Fitting a minibinder to a DUF4288 domain-containing protein from Kangiellaceae

This site posed a problem of mixed chemistry: leucines that invite hydrophobic packing lay among charged side chains and backbone groups that need polar partners when covered. The target was a DUF4288 domain-containing protein from Kangiellaceae, and the binder was an 89-residue helical miniprotein.

Target sequence: MKVFVIETHLLGGEQDHGVFECQENAQKYIEQNDSLHGSPEVLQLTVIGHIEQIGVVYAASSYDAEQDLLFFESVYGNRDDAQQAAGANGLVLRRKIIKKSDF

Starting binder: HVPEEDKDQIIDWLIEIVNAIEENKDEEAEEVLRKLRELGRKYGLKEVLMNAFFIYHIAIVLRDPGGVDPEEAQELIDEHIEEAAKALN

Structure prediction before any mutation:
Amino acid sequence: MKVFVIETHLLGGEQDHGVFECQENAQKYIEQNDSLHGSPEVLQLTVIGHIEQIGVVYAASSYDAEQDLLFFESVYGNRDDAQQAAGANGLVLRRKIIKKSDF
Amino acid sequence: HVPEEDKDQIIDWLIEIVNAIEENKDEEAEEVLRKLRELGRKYGLKEVLMNAFFIYHIAIVLRDPGGVDPEEAQELIDEHIEEAAKALN
């Protein structure tokens, strides 16, 4: 399953800002939301692992103590796979996929 | 080895980051994070900085469409503040 994620690059590192079903809506959100700083880009990602719930993904972020930066790892179908990618101390956030009709 | 007033300053800054982001003052939140990073690097506070960066990220994604449950996000923010406070002692 493919999704479209908005990513920015700020002082804090890589940050994910939403998971969209279609690219056009992700791009429209960037254009309509001037508060998104950090050169927002739309990433096309394949949801990794077993999908626990249709319409829900888990976004994994890790922290690099050498650089003091966040890294966005990817989106996962289940929390366990996301936590493994983020690492034991990493951050996992449950995200609802924004459907084309919901935008 | 961190002076008590610097510990208090760090906790105040974590709260300030959340408040600034809730008010859409992203540049102010980024400046606070930069000050916190400088101070954390001065004292070698790697765990404090990790929590600060996660707090910053969680606060931002709360504003996003398809965002996290607000109660879950607030609990995560509170947990990261507590972990930072423990790491300061």

The structures and binding effects described here all came from a computational model, and none was measured. Each variant was built on, and compared with, the best binder so far, called the working design. Residues belong to the binder unless identified as the target's.

1. The first variant combined p.Met50Arg and p.Asp64Asn in helix 3 with p.Pro65Gly in the following loop. Met50 had packed against target Tyr63 and Asn89, Asp64 had hydrogen-bonded to target His17, and Pro65 had touched target Tyr29 and Ile98. Predicted binding improved, and all three changes were carried forward. Arg50 kept the same partners, while the backbones of Asn64 and Gly67 gained hydrogen bonds to target Tyr29 and Lys96, respectively. A more flexible loop may have helped, though no change was isolated.

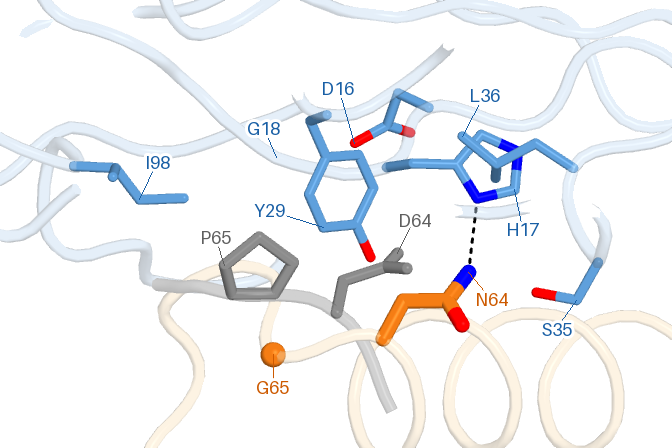
Changes p.Asp64Asn and p.Pro65Gly, with old side chains gray, new ones orange, and target residues including His17, Tyr29 and Ile98 blue. Dashes in these pictures mark polar contacts in a single prediction; a bond that most other predictions lack is treated as absent in the text.

2. Changes p.Asp26Lys and p.Arg37Phe in helix 2, with p.Val68Tyr in the loop, replaced residues that only grazed the target. Predicted binding was greatly reduced. Tyr68 reached target Leu93 and Arg94, but Arg41 and Asn64 each lost a hydrogen bond. The added bulk may have unsettled these polar contacts.

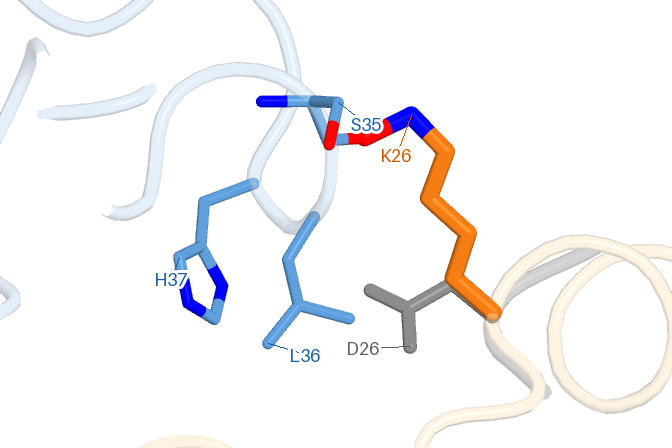
Change p.Asp26Lys beside target Ser35, Leu36 and His37.

3. Helix 3 received p.Arg50Met, p.Phe53Pro and p.Ile60Tyr. Phe53 had rested on target Gly12, Tyr63 and Asp68, whereas Ile60 had brushed target His17. The result was a large reduction in predicted binding. All three new residues made contacts, but His57 lost a hydrogen bond to target Gln15. Proline, which interrupts helical hydrogen bonding, was a likely cause.

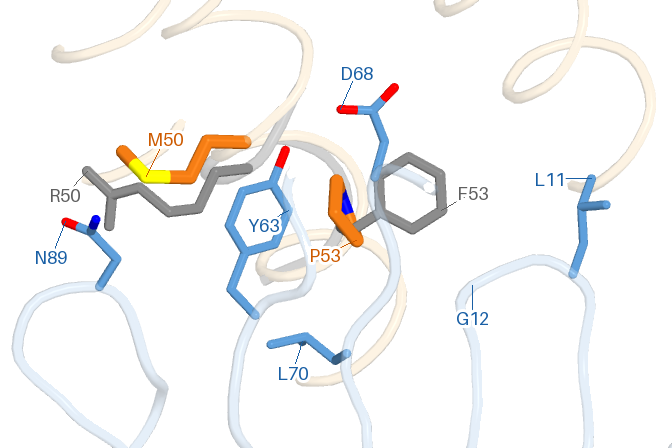
Changes p.Phe53Pro and p.Arg50Met with target Tyr63, Leu70 and Asn89.

4. Next came p.Phe54Tyr, p.Ile58Lys and p.Val68Ile. Between them, Phe54 and Ile58 had covered target Tyr63, Leu70, Gly90, Leu91 and Leu93. Predicted binding was sharply reduced. The binder shifted, leaving Tyr54 without a stable partner and Lys58 paired with target Asp68. The leucine patch probably disfavored a buried charge.

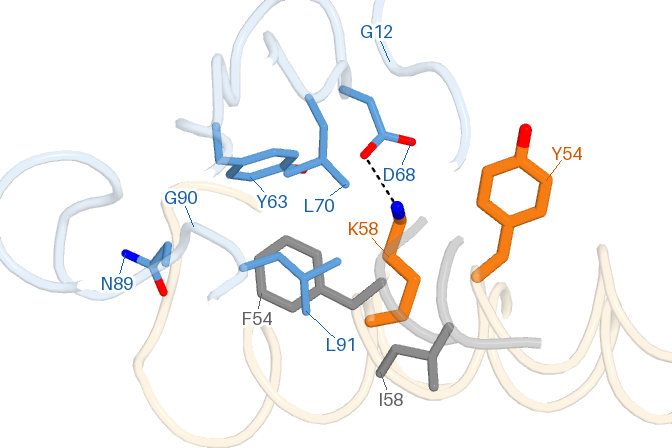
Changes p.Phe54Tyr and p.Ile58Lys with target Asp68, Leu70 and Leu91.

5. This variant carried p.Arg41Lys, p.Arg50Leu, p.Tyr56Thr and p.Gly66Lys. Arg41 had formed a salt bridge with target Asp68 and a hydrogen bond to the backbone of target Gln67. Together the changes greatly reduced predicted binding. Lys41 kept only the bridge, and Lys66 reached target Tyr29 and Ile98. Contacts lost by Arg34, Phe54 and His57 may have outweighed the gains.

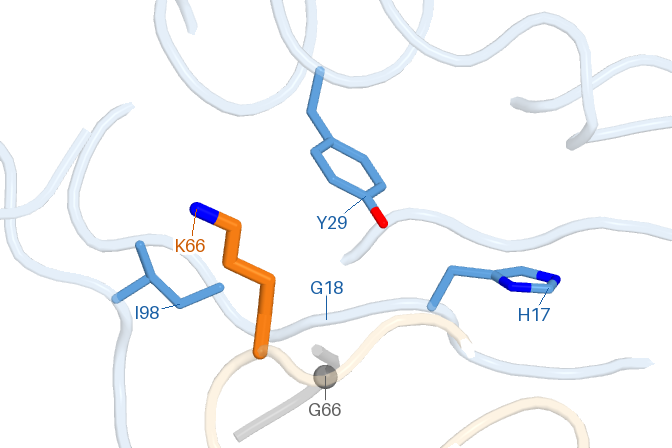
Change p.Gly66Lys near target His17, Tyr29 and Ile98.

6. Changes p.Glu27Lys, p.Phe53Leu, p.Ile60Tyr and p.Asp69Glu came together. Of the old residues, only Phe53 had made substantial contact, around target Tyr63. Predicted binding improved, making this the working design. Leu53 added target Leu69 and Leu70 to its partners, and Tyr60 lay against target Leu10 and Gln15. Arg37 took over from Arg41 in bridging to target Asp68, and bonded to the backbone of target Leu11 and Asp68. Lys27 and Glu69 made little or no contact, so a closer fit along helix 3 seemed the likelier explanation.

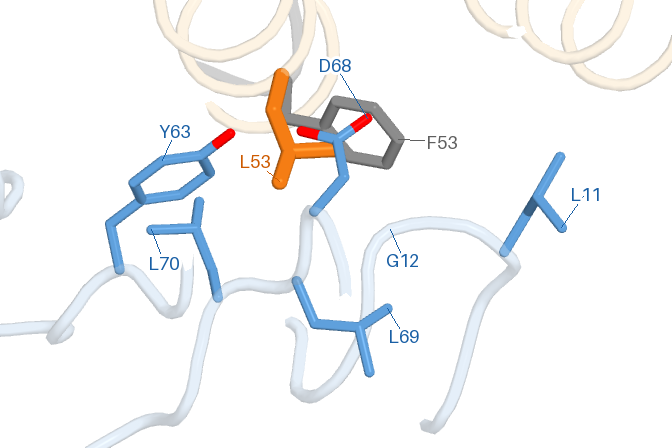
Change p.Phe53Leu among target Gly12, Tyr63, Asp68, Leu69 and Leu70.

7. The end of helix 3 and its loop received p.Tyr60Lys, p.Val61Arg, p.Asn64Tyr and p.Gly67Trp. Val61 had touched target Arg95, and Asn64 and Gly67 had bonded to target His17 and Lys96, respectively. Predicted binding was strongly reduced. Arg61 formed a salt bridge with target Asp16 but sat close to target Arg95, so repulsion may have contributed.

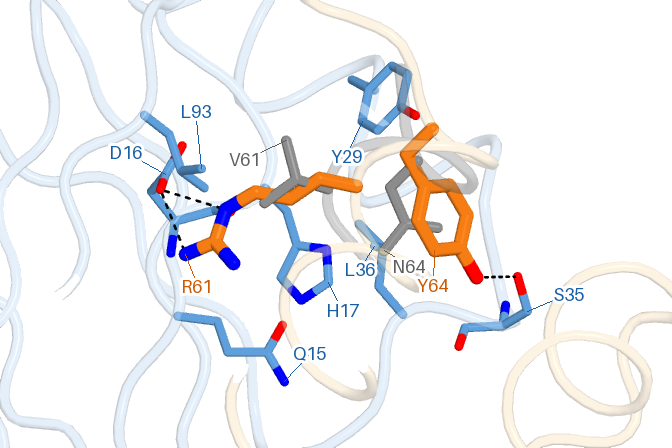
Changes p.Val61Arg and p.Asn64Tyr with target Asp16, His17, Tyr29 and Ser35.

8. The next set was p.Arg34Phe, p.Arg50Met, p.Arg63Leu and p.Gly66Ser. Arg34 had leaned on target Leu11, while Arg63 and Gly66 had made only glancing contacts. A large reduction in predicted binding followed. Ser66 gained hydrogen bonds, but Phe34 found no lasting contact and Arg37 lost its bond to target Leu11, suggesting a weaker hold on that target loop.

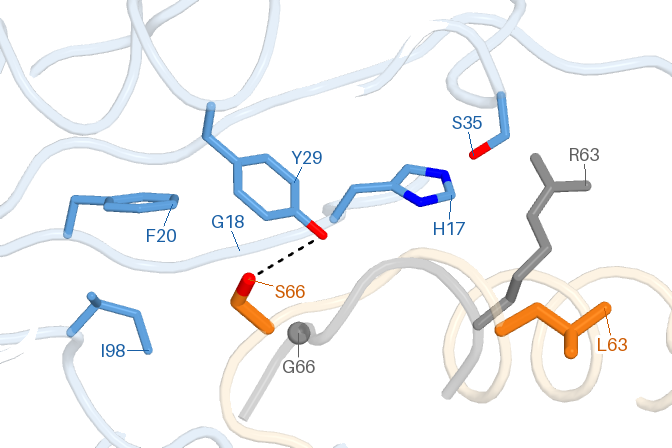
Changes p.Gly66Ser and p.Arg63Leu with target His17, Tyr29, Ser35 and Ile98.

9. This variant joined p.Arg34Tyr, p.Leu49Tyr, p.His57Gln and p.Glu72Asp. His57 had hydrogen-bonded to target Gln15 and Asp16 while touching target Leu70 and Leu91. Predicted binding was reduced. Gln57 preserved the packing but not the bonds to target Gln15, and Arg37 lost its polar contacts. Either loss could have mattered.

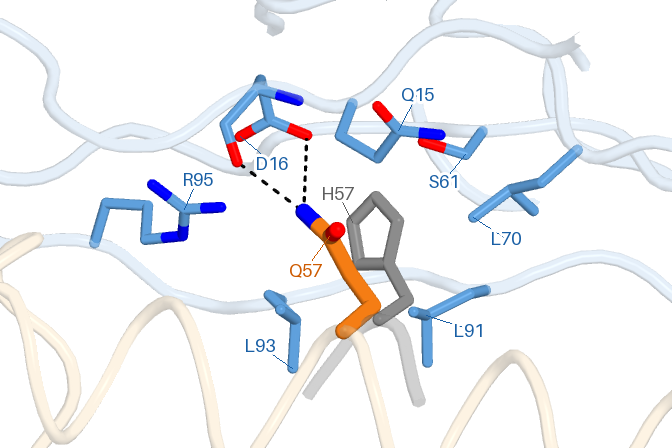
Change p.His57Gln among target Gln15, Asp16, Leu70 and Leu91.

10. Changes p.Arg50Val, p.Leu53Tyr and p.Tyr60Gln replaced two residues touching target Tyr63 and one covering target Leu10 and Gln15. They greatly reduced predicted binding. Val50 fell short of target Asn89, and Gln60 made only faint contact. Tyr53 bonded to the backbone of target Asp68, possibly displacing Arg37, which lost its bonds there.

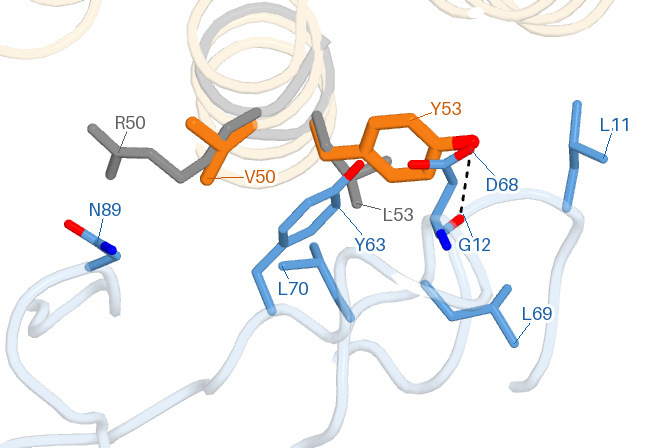
Changes p.Leu53Tyr and p.Arg50Val with target Tyr63, Asp68 and Asn89.

11. Helix 3 then received p.Phe54Gln, p.Tyr60Leu and p.Val61Ala. Phe54 had sat against target Leu70, Gly90 and Leu91. Predicted binding was essentially unchanged, and the changes were not kept. Gln54 still touched target Leu91 and bonded to the backbone of target Asn89 and Gly90, while Leu60 stayed on target Gln15. New hydrogen bonds may have offset the lost packing.

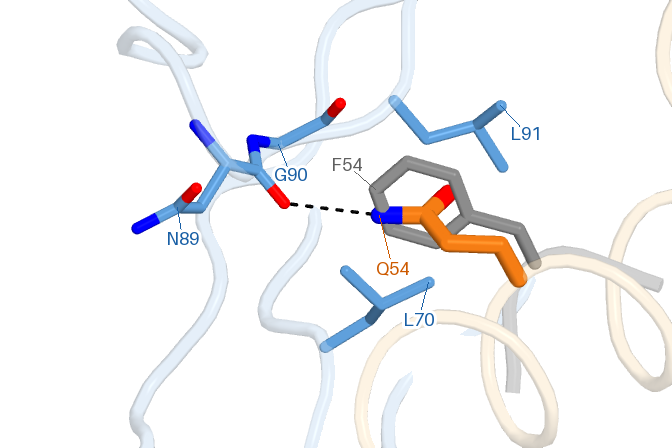
Change p.Phe54Gln beside target Leu70, Asn89, Gly90 and Leu91.

12. This variant carried p.Arg50Met, p.Asn64Asp, p.Gly67Asp and p.Pro70Glu. Gly67 had paired backbones with target Lys96, whereas Pro70 had no regular contact. Predicted binding was reduced. Asp64 still bonded to target His17 and Tyr29, but Asp67 touched target Lys96 without the hydrogen bond. Clustered negative charges or the loss of glycine may have strained the loop.

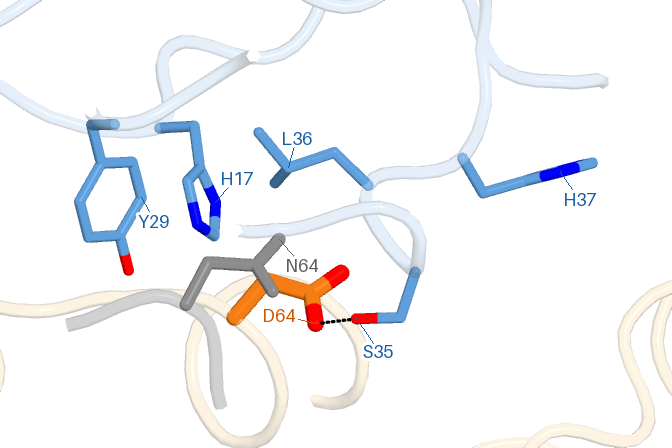
Change p.Asn64Asp near target His17, Tyr29 and Leu36.

13. Changes p.Arg37Tyr, p.Leu49Ala and p.Val68Ala replaced the arginine linking target Leu11 and Asp68, plus two peripheral residues. Predicted binding was markedly reduced. Tyr37 merely rested against target Asp68, and although Lys46 supplied another salt bridge, it apparently could not replace the arginine's network.

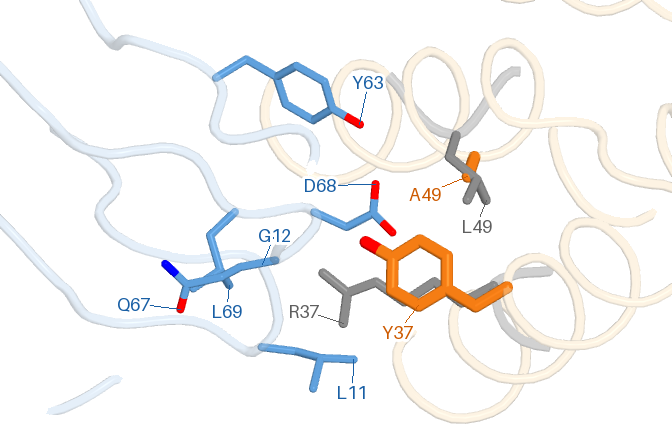
Changes p.Arg37Tyr and p.Leu49Ala with target Leu11, Tyr63 and Asp68.

14. Next were p.Tyr56His, p.Asn64Tyr and p.Gly67Gln. Tyr56 had touched target Leu10, and Asn64 had bonded to target His17 and Tyr29. The combination reduced predicted binding. His56 and Gln67 made new hydrogen bonds, but Tyr64 offered only packing, and Arg37 lost its bonds to target Asp68. The lost polar contacts may have been worth more than the new ones.

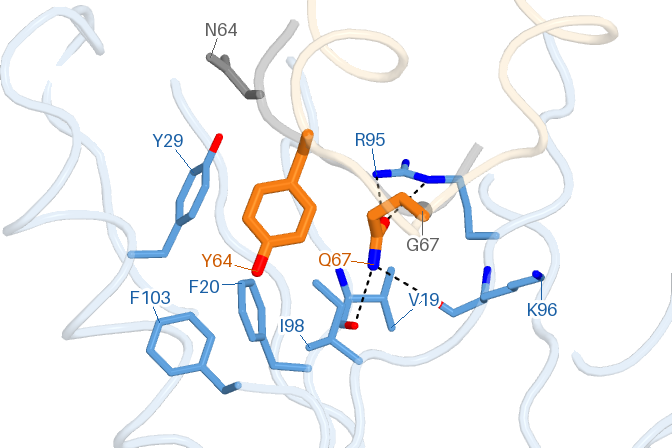
Changes p.Gly67Gln and p.Asn64Tyr with target Phe20, Tyr29, Arg95 and Lys96.

15. Changes p.Arg37Asn, p.Arg50Tyr, p.His57Arg and p.Tyr60Ala replaced partners of target Asp68, Tyr63, Asp16 and Leu10, respectively. Predicted binding was greatly reduced. Asn37 and Ala60 scarcely reached the target, probably being too short, and Arg57 bonded to the backbone of target Gly12 and Glu14 instead of to target Gln15 and Asp16.

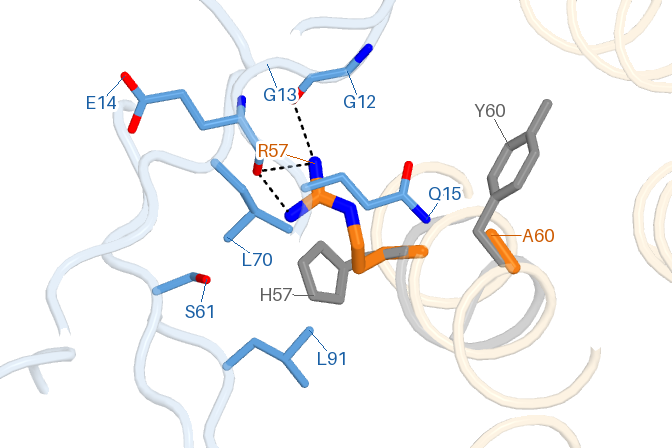
Changes p.His57Arg and p.Tyr60Ala with target Gly12, Glu14 and Gln15.

16. Changes p.Glu30Asp, p.Arg50Asn and p.Tyr60Asn shortened side chains whose partners included target Leu11, Tyr63 and Gln15, respectively. A reduction in predicted binding followed. Asn50 bonded to the backbone of target Asn89, but Asn60 kept only target Leu10. Phe54, His57 and Ile58 each lost a leucine contact, suggesting looser hydrophobic packing.

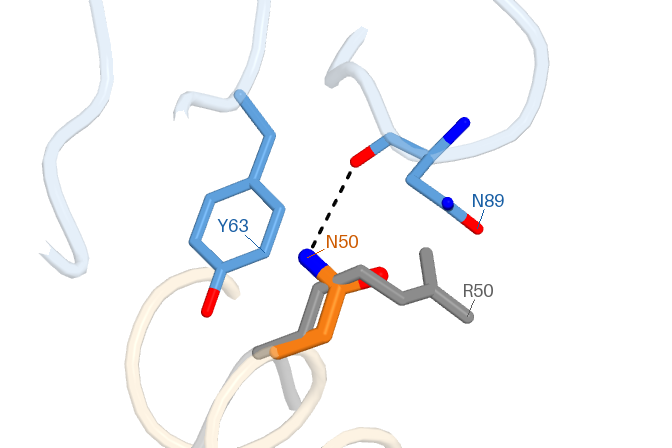
Change p.Arg50Asn beside target Tyr63 and Asn89.

17. This variant combined p.Arg50Asp, p.Tyr56His and p.Asn64Arg, at positions that had contacted target Tyr63, Leu10 and His17, among others. Predicted binding was severely reduced. The binder could not be placed reliably, so no contacts could explain the result.

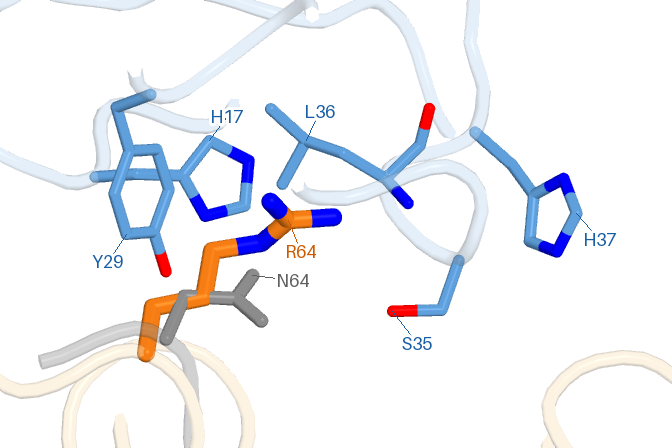
Change p.Asn64Arg, with the variant laid onto the earlier design's pose, near target His17, Tyr29 and Leu36.

The best design was variant 6, carrying p.Glu27Lys, p.Met50Arg, p.Phe53Leu, p.Ile60Tyr, p.Asp64Asn, p.Pro65Gly and p.Asp69Glu. Its predicted binding was greatly improved over the start, and its interface was modelled with confidence.

Final binder: HVPEEDKDQIIDWLIEIVNAIEENKDKEAEEVLRKLRELGRKYGLKEVLRNALFIYHIAYVLRNGGGVEPEEAQELIDEHIEEAAKALN

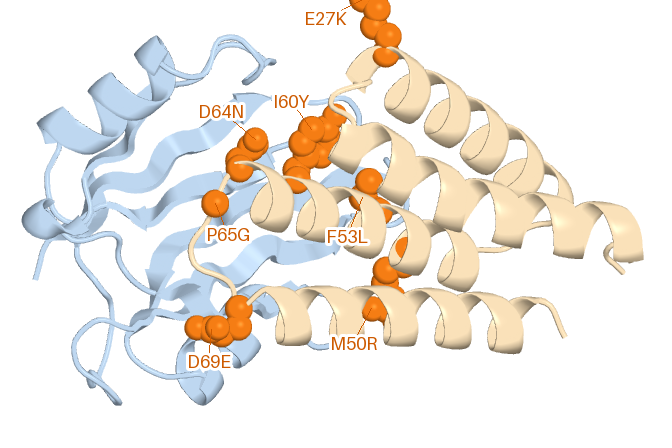
The final complex, with the target pale blue, the binder pale orange and side chains that differ from the start as orange spheres.

The predictions favored a hydrophobic center on helix 3, with Leu53, Phe54 and Ile58 covering target Leu70, Leu91 and Leu93, and His57 bonding to target Gln15 and Asp16. On one flank they favored a long, positive Arg37 linking target Leu11 and Asp68. On the other they favored a small, polar Asn64 at target His17 and a glycine-rich loop pairing with the backbone of target Lys96. Arg50 and Tyr60 extended the packing, although Gln54, Leu60 and Ala61 were tolerated as a set.

The predictions argued against proline or tyrosine at binder position 53, positive charge at 58 or 61, small or strongly polar residues at 60, and replacing Arg37, Arg50, His57 or Asn64. Because changes always came in groups, each of these preferences is an inference. Overall, the predictions favored preserving the central packing and its flanking hydrogen bonds over adding contacts at the rim.